Scientist: The target is the carrier domain of the hybrid PKS-NRPS synthetase pydA from Acremonium sp.: TQLTEAESELAQIWKDVLPQQLQEVHLIDGASDFFQVGGNSMLLIELRRLVASRLQVDIPLLRLFESSTLGAMAAVIQDLS

The starting binder is an antibody Fv, numbered sequentially along each chain: VH: QVQLQESGPGLVKPSETLSLTCTVSGFSLTDYNVHWVRQAPGKGLEWLGVIDSDGNAFYNTPFTSRLTISVDTSKNQFSLKLSSVTAADTAVYYCARQDFDTIHHWGQGTLVTVSS VL: EIVLTQSPDFQSVTPKEKVTITCRASQSVNYSLHWYQQKPDQSPKLLIKHASFLESGIPSRFSGSGSGTDFTLTINSLEAEDAATYYCQQNYGLPYTFGQGTKLEIK

The two are predicted to dock like this:
Amino acid sequence: TQLTEAESELAQIWKDVLPQQLQEVHLIDGASDFFQVGGNSMLLIELRRLVASRLQVDIPLLRLFESSTLGAMAAVIQDLS
Amino acid sequence: QVQLQESGPGLVKPSETLSLTCTVSGFSLTDYNVHWVRQAPGKGLEWLGVIDSDGNAFYNTPFTSRLTISVDTSKNQFSLKLSSVTAADTAVYYCARQDFDTIHHWGQGTLVTVSS
Amino acid sequence: EIVLTQSPDFQSVTPKEKVTITCRASQSVNYSLHWYQQKPDQSPKLLIKHASFLESGIPSRFSGSGSGTDFTLTINSLEAEDAATYYCQQNYGLPYTFGQGTKLEIK
């Protein structure tokens, strides 16, 4: 399944944030969950920062916890932009 | 060389504000997150909070009303203020730099005693 | 809040013996569990990150395993210098938490 433009931008941020040592060689798709593919809350803080700087969206950390799949997270970010 | 050094008064009176500074060298403050962790004498480690390179702070739940962590890039310093202290706040206080997603480089720690 | 419970709290150990310390999380932290060593009057030192990855410069007698809620730190042949307090730490969820510590002493 092809990612939307918003999902593709966010997927690149995920790849820049996620630890290479734990990063499985998987295609990240809309159903991928940040915490299931090697993320944690320390990395979610960094993710929020990169979303603010690269996508110009200041999203509360709690919203990222609540919408932790790529598709859901991209939708929340797009809704707030 | 990455270095973090805690400094501040070693003695604070109850009900006053504990104020500490973490002076850093060997890295840019704008690139790293810094954590504060404390350890009461003879006890375990207690995470207090973290400040990211943009100045956003996140605190451990019991401290949200009393704790402020801040950064001053012009002075290469991170700061901790803990208001309304009691004897329970007596501890060694550490600042530590986060490397990627782990707390890795620690200062020496500074003992703060809260005594009436 | 994710509570980390270490076992044992204290252990007196003969040199060359194998030492096992456990850390149990109150909910899954996946692999976001790290181990620290703290010798008396010193700052904590990172030993193992992400449950099983040995930090650079740490002797190979140290190893870690586990995922989810149950984690183990192993010292395969204890050296006198390993007398210290060991802490597990999770950064999966906020707030970040440490276990209560396990103190190892040499007999």

How does it sit on the target?

Colleague: All the structures and binding effects here are computed, not measured. The Fv gathers around target N40, S41, M42 and L43. Heavy-chain D101 hydrogen-bonds to N40, the backbones of light-chain N91 and Y92 bond to S41, and side chains from both chains surround M42. On one flank, heavy-chain F100 rests against target V17, L18, P19 and L43. On the other, CDR-H2 meets target I45, R48, R49 and L61.

Scientist: Explain what heavy-chain H35->L with light-chain Y31->H does to binding.

Colleague: It leaves predicted binding about unchanged. Heavy-chain H35 only grazes target M42, and leucine finds no lasting contact. Light-chain Y31 lies against target L22, which the smaller histidine just brushes. Heavy-chain F100 and I103 also lose some packing, so the contacts don't explain why the variant holds level. The start remains the running best.

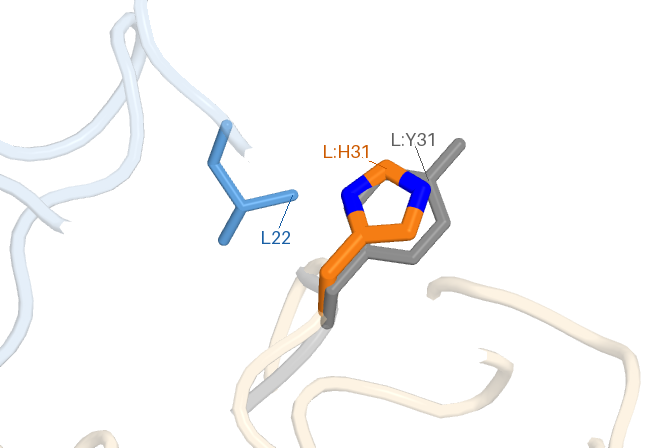
Light-chain Y31->H beside target L22, with the old side chain gray, the new one orange and target residues blue. Here and below, any dashes link polar atoms that lie close in one sampled model; the discussion ignores those that don't recur across predictions.

Scientist: Does the variant with heavy-chain S53->T and F100->Y show enhanced or diminished affinity against the running best?

Colleague: Greatly enhanced, in the prediction. Y100 keeps a ring against target P19 and L43 and adds hydrogen bonds to the backbone of target V17 and L18, presumably through its hydroxyl. T53 hydrogen-bonds to target R49, which serine hardly reaches. Heavy-chain D52 loses its salt bridge to target R48, but the new bonds seem to outweigh that. Neither mutation can take the credit alone, and both carry forward.

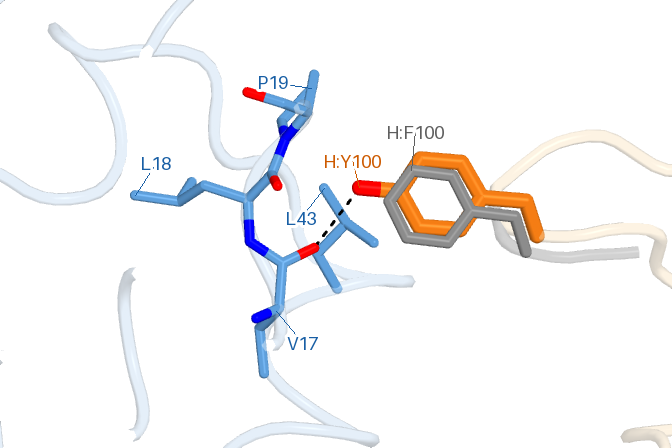
Heavy-chain F100->Y with target V17, L18, P19 and L43.

Scientist: How do heavy-chain D52->S and Y100->L alter the way the binder recognises the target?

Colleague: Predicted recognition worsens. Leucine keeps neither the tyrosine's bonds to target V17 and L18 nor its packing against P19 and L43, while position 52 skims target I45 either way. Heavy-chain D54 slips off target R49, although heavy-chain D101 gains contact with target M42, and light-chain S32 with N40. Losing the tyrosine looks the likelier cause, but it isn't isolated. Neither mutation is kept.

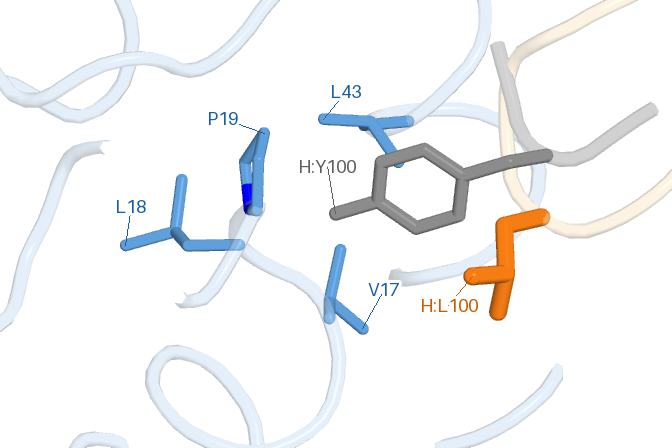
Heavy-chain Y100->L with target V17, L18, P19 and L43.

Scientist: How's binding affected by heavy-chain D101->L?

Colleague: Very negatively, by the prediction. D101 hydrogen-bonds to target N40 while lying against L43. With leucine, the complex cannot be placed reliably, so there are no new contacts to read. Leucine is close in size but cannot accept a hydrogen bond, which suggests that the polar group matters. D101 stays.

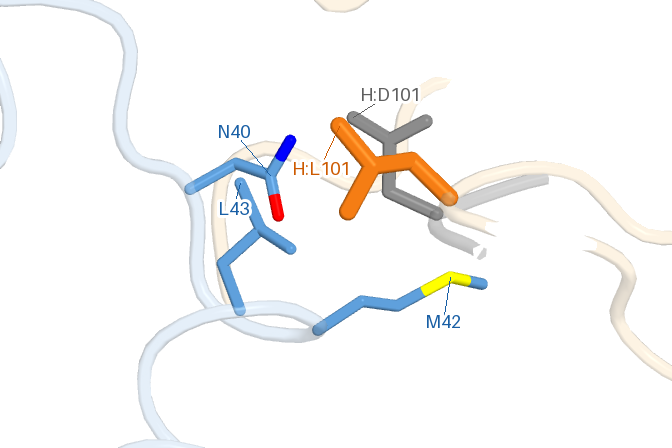
Heavy-chain D101->L laid onto the earlier design's pose, with target N40, M42 and L43.

Scientist: Does heavy-chain D101->G with light-chain S32->G reduce or raise affinity?

Colleague: Predicted affinity drops sharply. The glycines remove the aspartate that bonds to target N40 and a serine that lightly touches target G39 and N40, and the binding arrangement becomes uncertain. Glycine may also loosen both loops, though the two mutations' effects can't be separated. The running best stands.

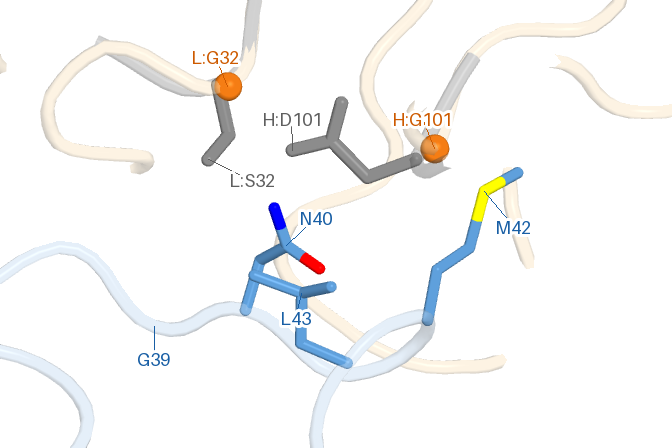
Heavy-chain D101->G and light-chain S32->G laid onto the earlier design's pose, with target G39, N40, M42 and L43.

Scientist: True or false: heavy-chain D101->I with light-chain L94->R would cost some binding.

Colleague: True, much of the predicted binding is lost, and both are set aside. Isoleucine cannot reproduce the bond to target N40, and arginine puts a charge where L94 nestles against target F65. Either could hurt, and there is no trustworthy structure to decide between them.

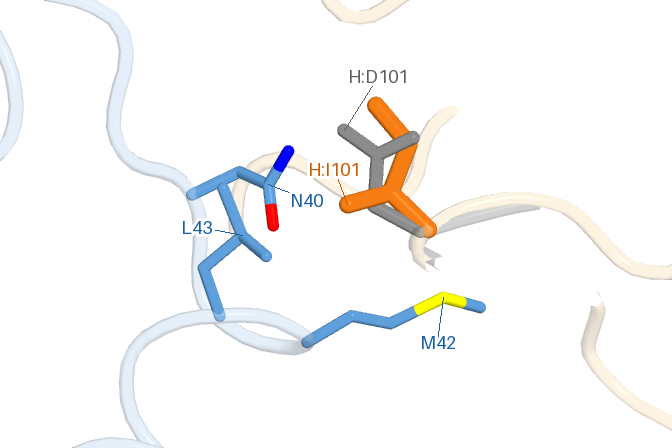
Heavy-chain D101->I laid onto the earlier design's pose, with target N40, M42 and L43.

Scientist: Explain what heavy-chain D101->Y does to binding.

Colleague: It severely impairs modelled binding and leaves the pose in doubt. Tyrosine can hydrogen-bond, but it is neutral and far larger than aspartate. Taken with leucine, glycine and isoleucine, this suggests that the space by target N40 and L43 suits a short hydrogen-bond acceptor, perhaps specifically a charged one. D101 is retained.

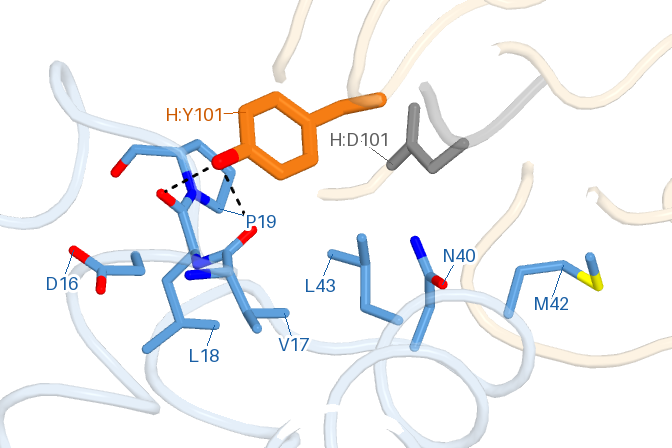
Heavy-chain D101->Y with target D16, V17, L18, P19, N40, M42 and L43.

Scientist: Does the heavy-chain F58->Y variant show enhanced or diminished affinity against the running best?

Colleague: Enhanced, as computed. The ring still covers target I45 and L61, and the residue now hydrogen-bonds to target R48. Since only a hydroxyl is added, the gain probably comes from reaching a polar partner at the edge of a hydrophobic patch. Y58 joins heavy-chain T53 and Y100 in the running best.

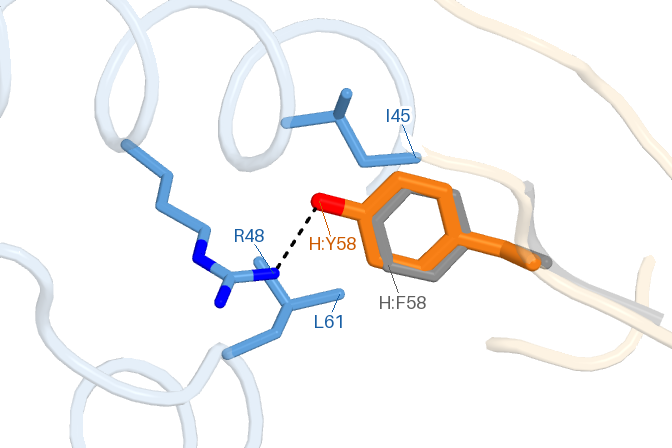
Heavy-chain F58->Y with target I45, R48 and L61.

Scientist: How does heavy-chain D52->W with light-chain G93->N alter recognition?

Colleague: Modelled recognition becomes much worse. In the running best, D52 fits against target I45 and R49, and G93 just reaches target S41. Both replacements add bulk, and tryptophan also removes a negative charge beside an arginine. Crowding is plausible, but the variant has no dependable pose to show it. Both are dropped.

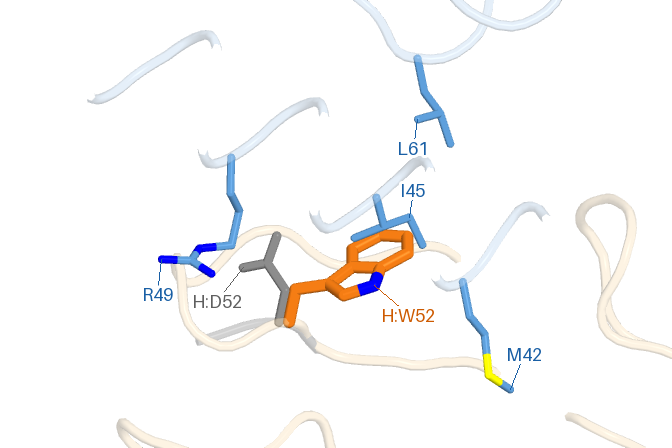
Heavy-chain D52->W laid onto the earlier design's pose, with target M42, I45, R49 and L61.

Scientist: How's binding affected by heavy-chain D52->S with light-chain G93->D?

Colleague: Negatively, by a wide predicted margin, so neither is kept. Serine offers target I45 and R49 less surface and no charge, while aspartate adds a charged side chain near target S41. The resulting contacts are unresolved. The earlier variant containing D52->S suffers less, which casts suspicion on G93->D, but the backgrounds and partner mutations differ.

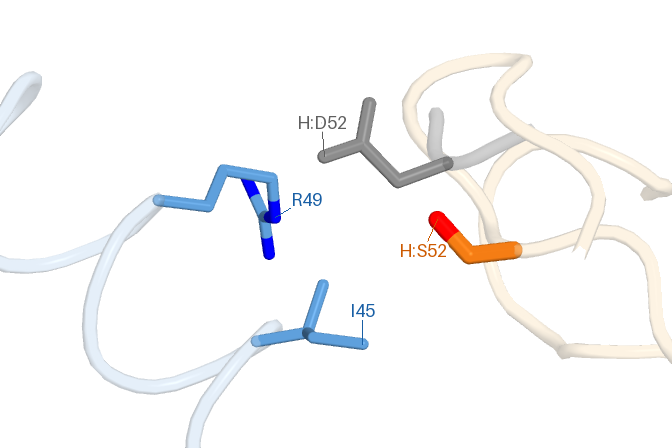
Heavy-chain D52->S with target I45 and R49.

Scientist: Does light-chain N30->G reduce or raise affinity?

Colleague: Neither, predicted affinity seems steady. N30 hydrogen-bonds to the backbone of target F35, and glycine makes no persistent contact. That bond apparently contributes little, perhaps because water can replace it. The running best keeps N30.

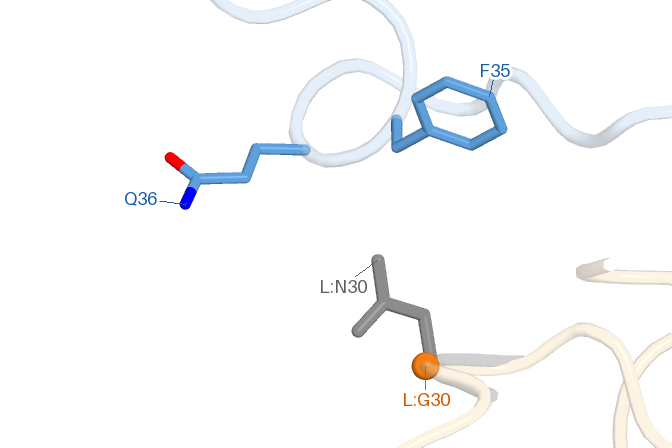
Light-chain N30->G with target F35 and Q36.

Scientist: True or false: heavy-chain H104->A with light-chain Y92->I would cost some binding.

Colleague: False, it is predicted to gain binding. I92 keeps the packing against target F35 and the backbone-to-backbone bond with S41, gives up its other bonding to S41, and adds packing against target N40. Light-chain N91 now settles against N40 too. A closer fit there may explain the gain, but an indirect effect of H104->A is possible, even though neither residue at that position holds a target contact. Both mutations carry forward.

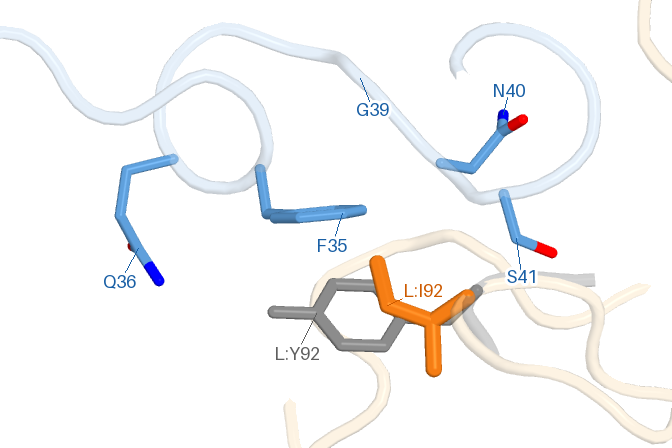
Light-chain Y92->I with target F35, Q36, G39, N40 and S41.

Scientist: Explain what light-chain N91->S does to binding.

Colleague: It strongly impairs predicted binding. N91 lies against target N40 and M42 while its backbone bonds to S41, and the serine variant has no convincing placement. Serine has the same backbone groups, so the asparagine side chain probably supplies needed packing or holds the loop in shape. N91 stays.

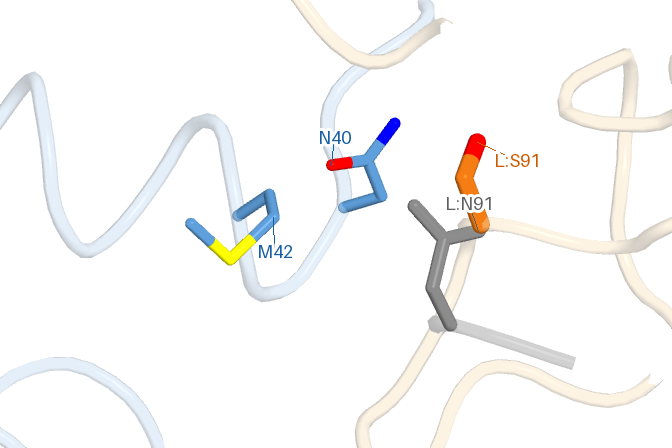
Light-chain N91->S with target N40 and M42.

Scientist: Does the variant with heavy-chain Q98->L and light-chain G93->R show enhanced or diminished affinity against the running best?

Colleague: Greatly diminished, by the prediction, and its geometry is unreliable. Q98 rests against target M42, and leucine would keep a hydrophobic surface there but lose the amide. Arginine adds bulk and charge near target S41. Asparagine, aspartate and arginine at light-chain 93 all accompany large losses, so the loop may need glycine's small size or flexibility, though each comes with another mutation. Neither change is adopted.

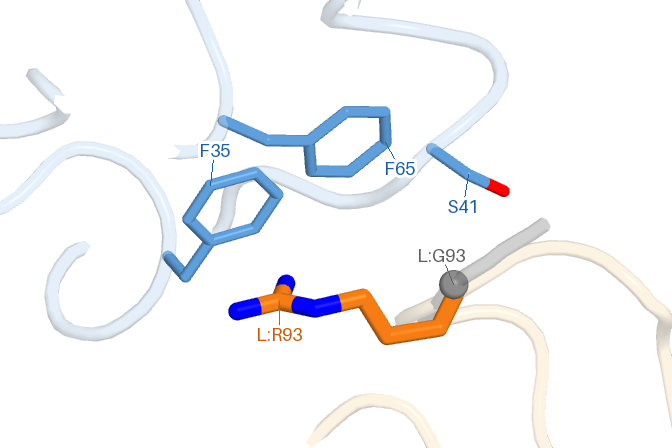
Light-chain G93->R with target F35, S41 and F65.

Scientist: How do heavy-chain H35->A and D54->A alter recognition?

Colleague: Predicted recognition worsens greatly. The alanines give up D54's salt bridge and packing with target R49, and H35's faint touch on target M42. The binder also shifts: heavy-chain D52 leaves R49, and heavy-chain Y58 loses target R48 and L61. Light-chain Y31 picks up target L22 and H26, and light-chain H50 picks up P19, evidently without compensating. The lost salt bridge is a plausible cause, but H35->A may contribute. The running best is unchanged.

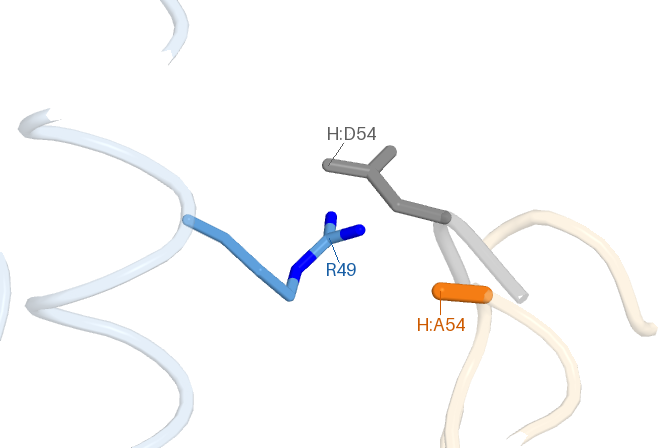
Heavy-chain D54->A with target R49.

Scientist: Which design ranks best overall?

Colleague: The one carrying heavy-chain S53->T, F58->Y, F100->Y and H104->A with light-chain Y92->I. Its predicted binding is far better than the start's, and its interface is modelled with confidence. Its sequence is: VH: QVQLQESGPGLVKPSETLSLTCTVSGFSLTDYNVHWVRQAPGKGLEWLGVIDTDGNAYYNTPFTSRLTISVDTSKNQFSLKLSSVTAADTAVYYCARQDYDTIAHWGQGTLVTVSS VL: EIVLTQSPDFQSVTPKEKVTITCRASQSVNYSLHWYQQKPDQSPKLLIKHASFLESGIPSRFSGSGSGTDFTLTINSLEAEDAATYYCQQNIGLPYTFGQGTKLEIK

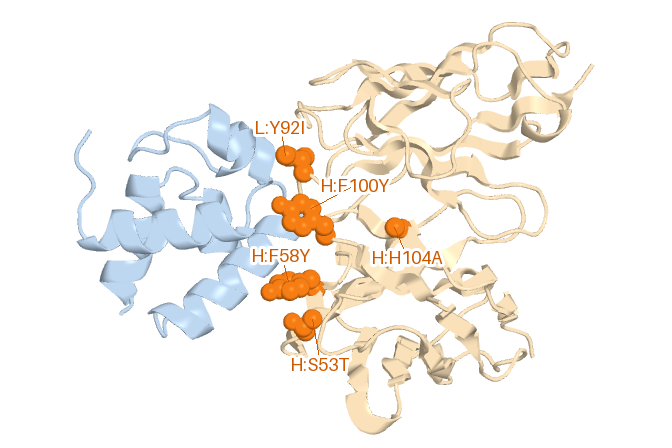
The whole final complex, with the target pale blue, the binder pale orange and side chains that differ from the start as orange spheres.

Scientist: So what does this target want from a binder?

Colleague: The predictions favor a close fit around target N40 through L43. The clearest requirements are the short carboxylate of heavy-chain D101 and the amide side chain of light-chain N91, since changing either alone is very costly. Around them, the best design has light-chain I92 against target F35 and N40, CDR-L3 backbone bonds to S41, and heavy-chain Q98 and I103 with light-chain Y96 enclosing M42.

On the flanks, they favor tyrosines that both pack and hydrogen-bond: heavy-chain Y58 toward target I45, L61 and R48 and, on evidence from paired mutations, heavy-chain Y100 toward target V17 through P19. Target R49 appears to suit small acidic or polar neighbours, supplied by heavy-chain D52, T53 and D54.

They argue against hydrophobic or bulky residues at heavy-chain 101 and against shortening light-chain N91. Less certainly, because those mutations come in pairs, they also argue against removing the CDR-H2 aspartates or giving light-chain G93 a side chain.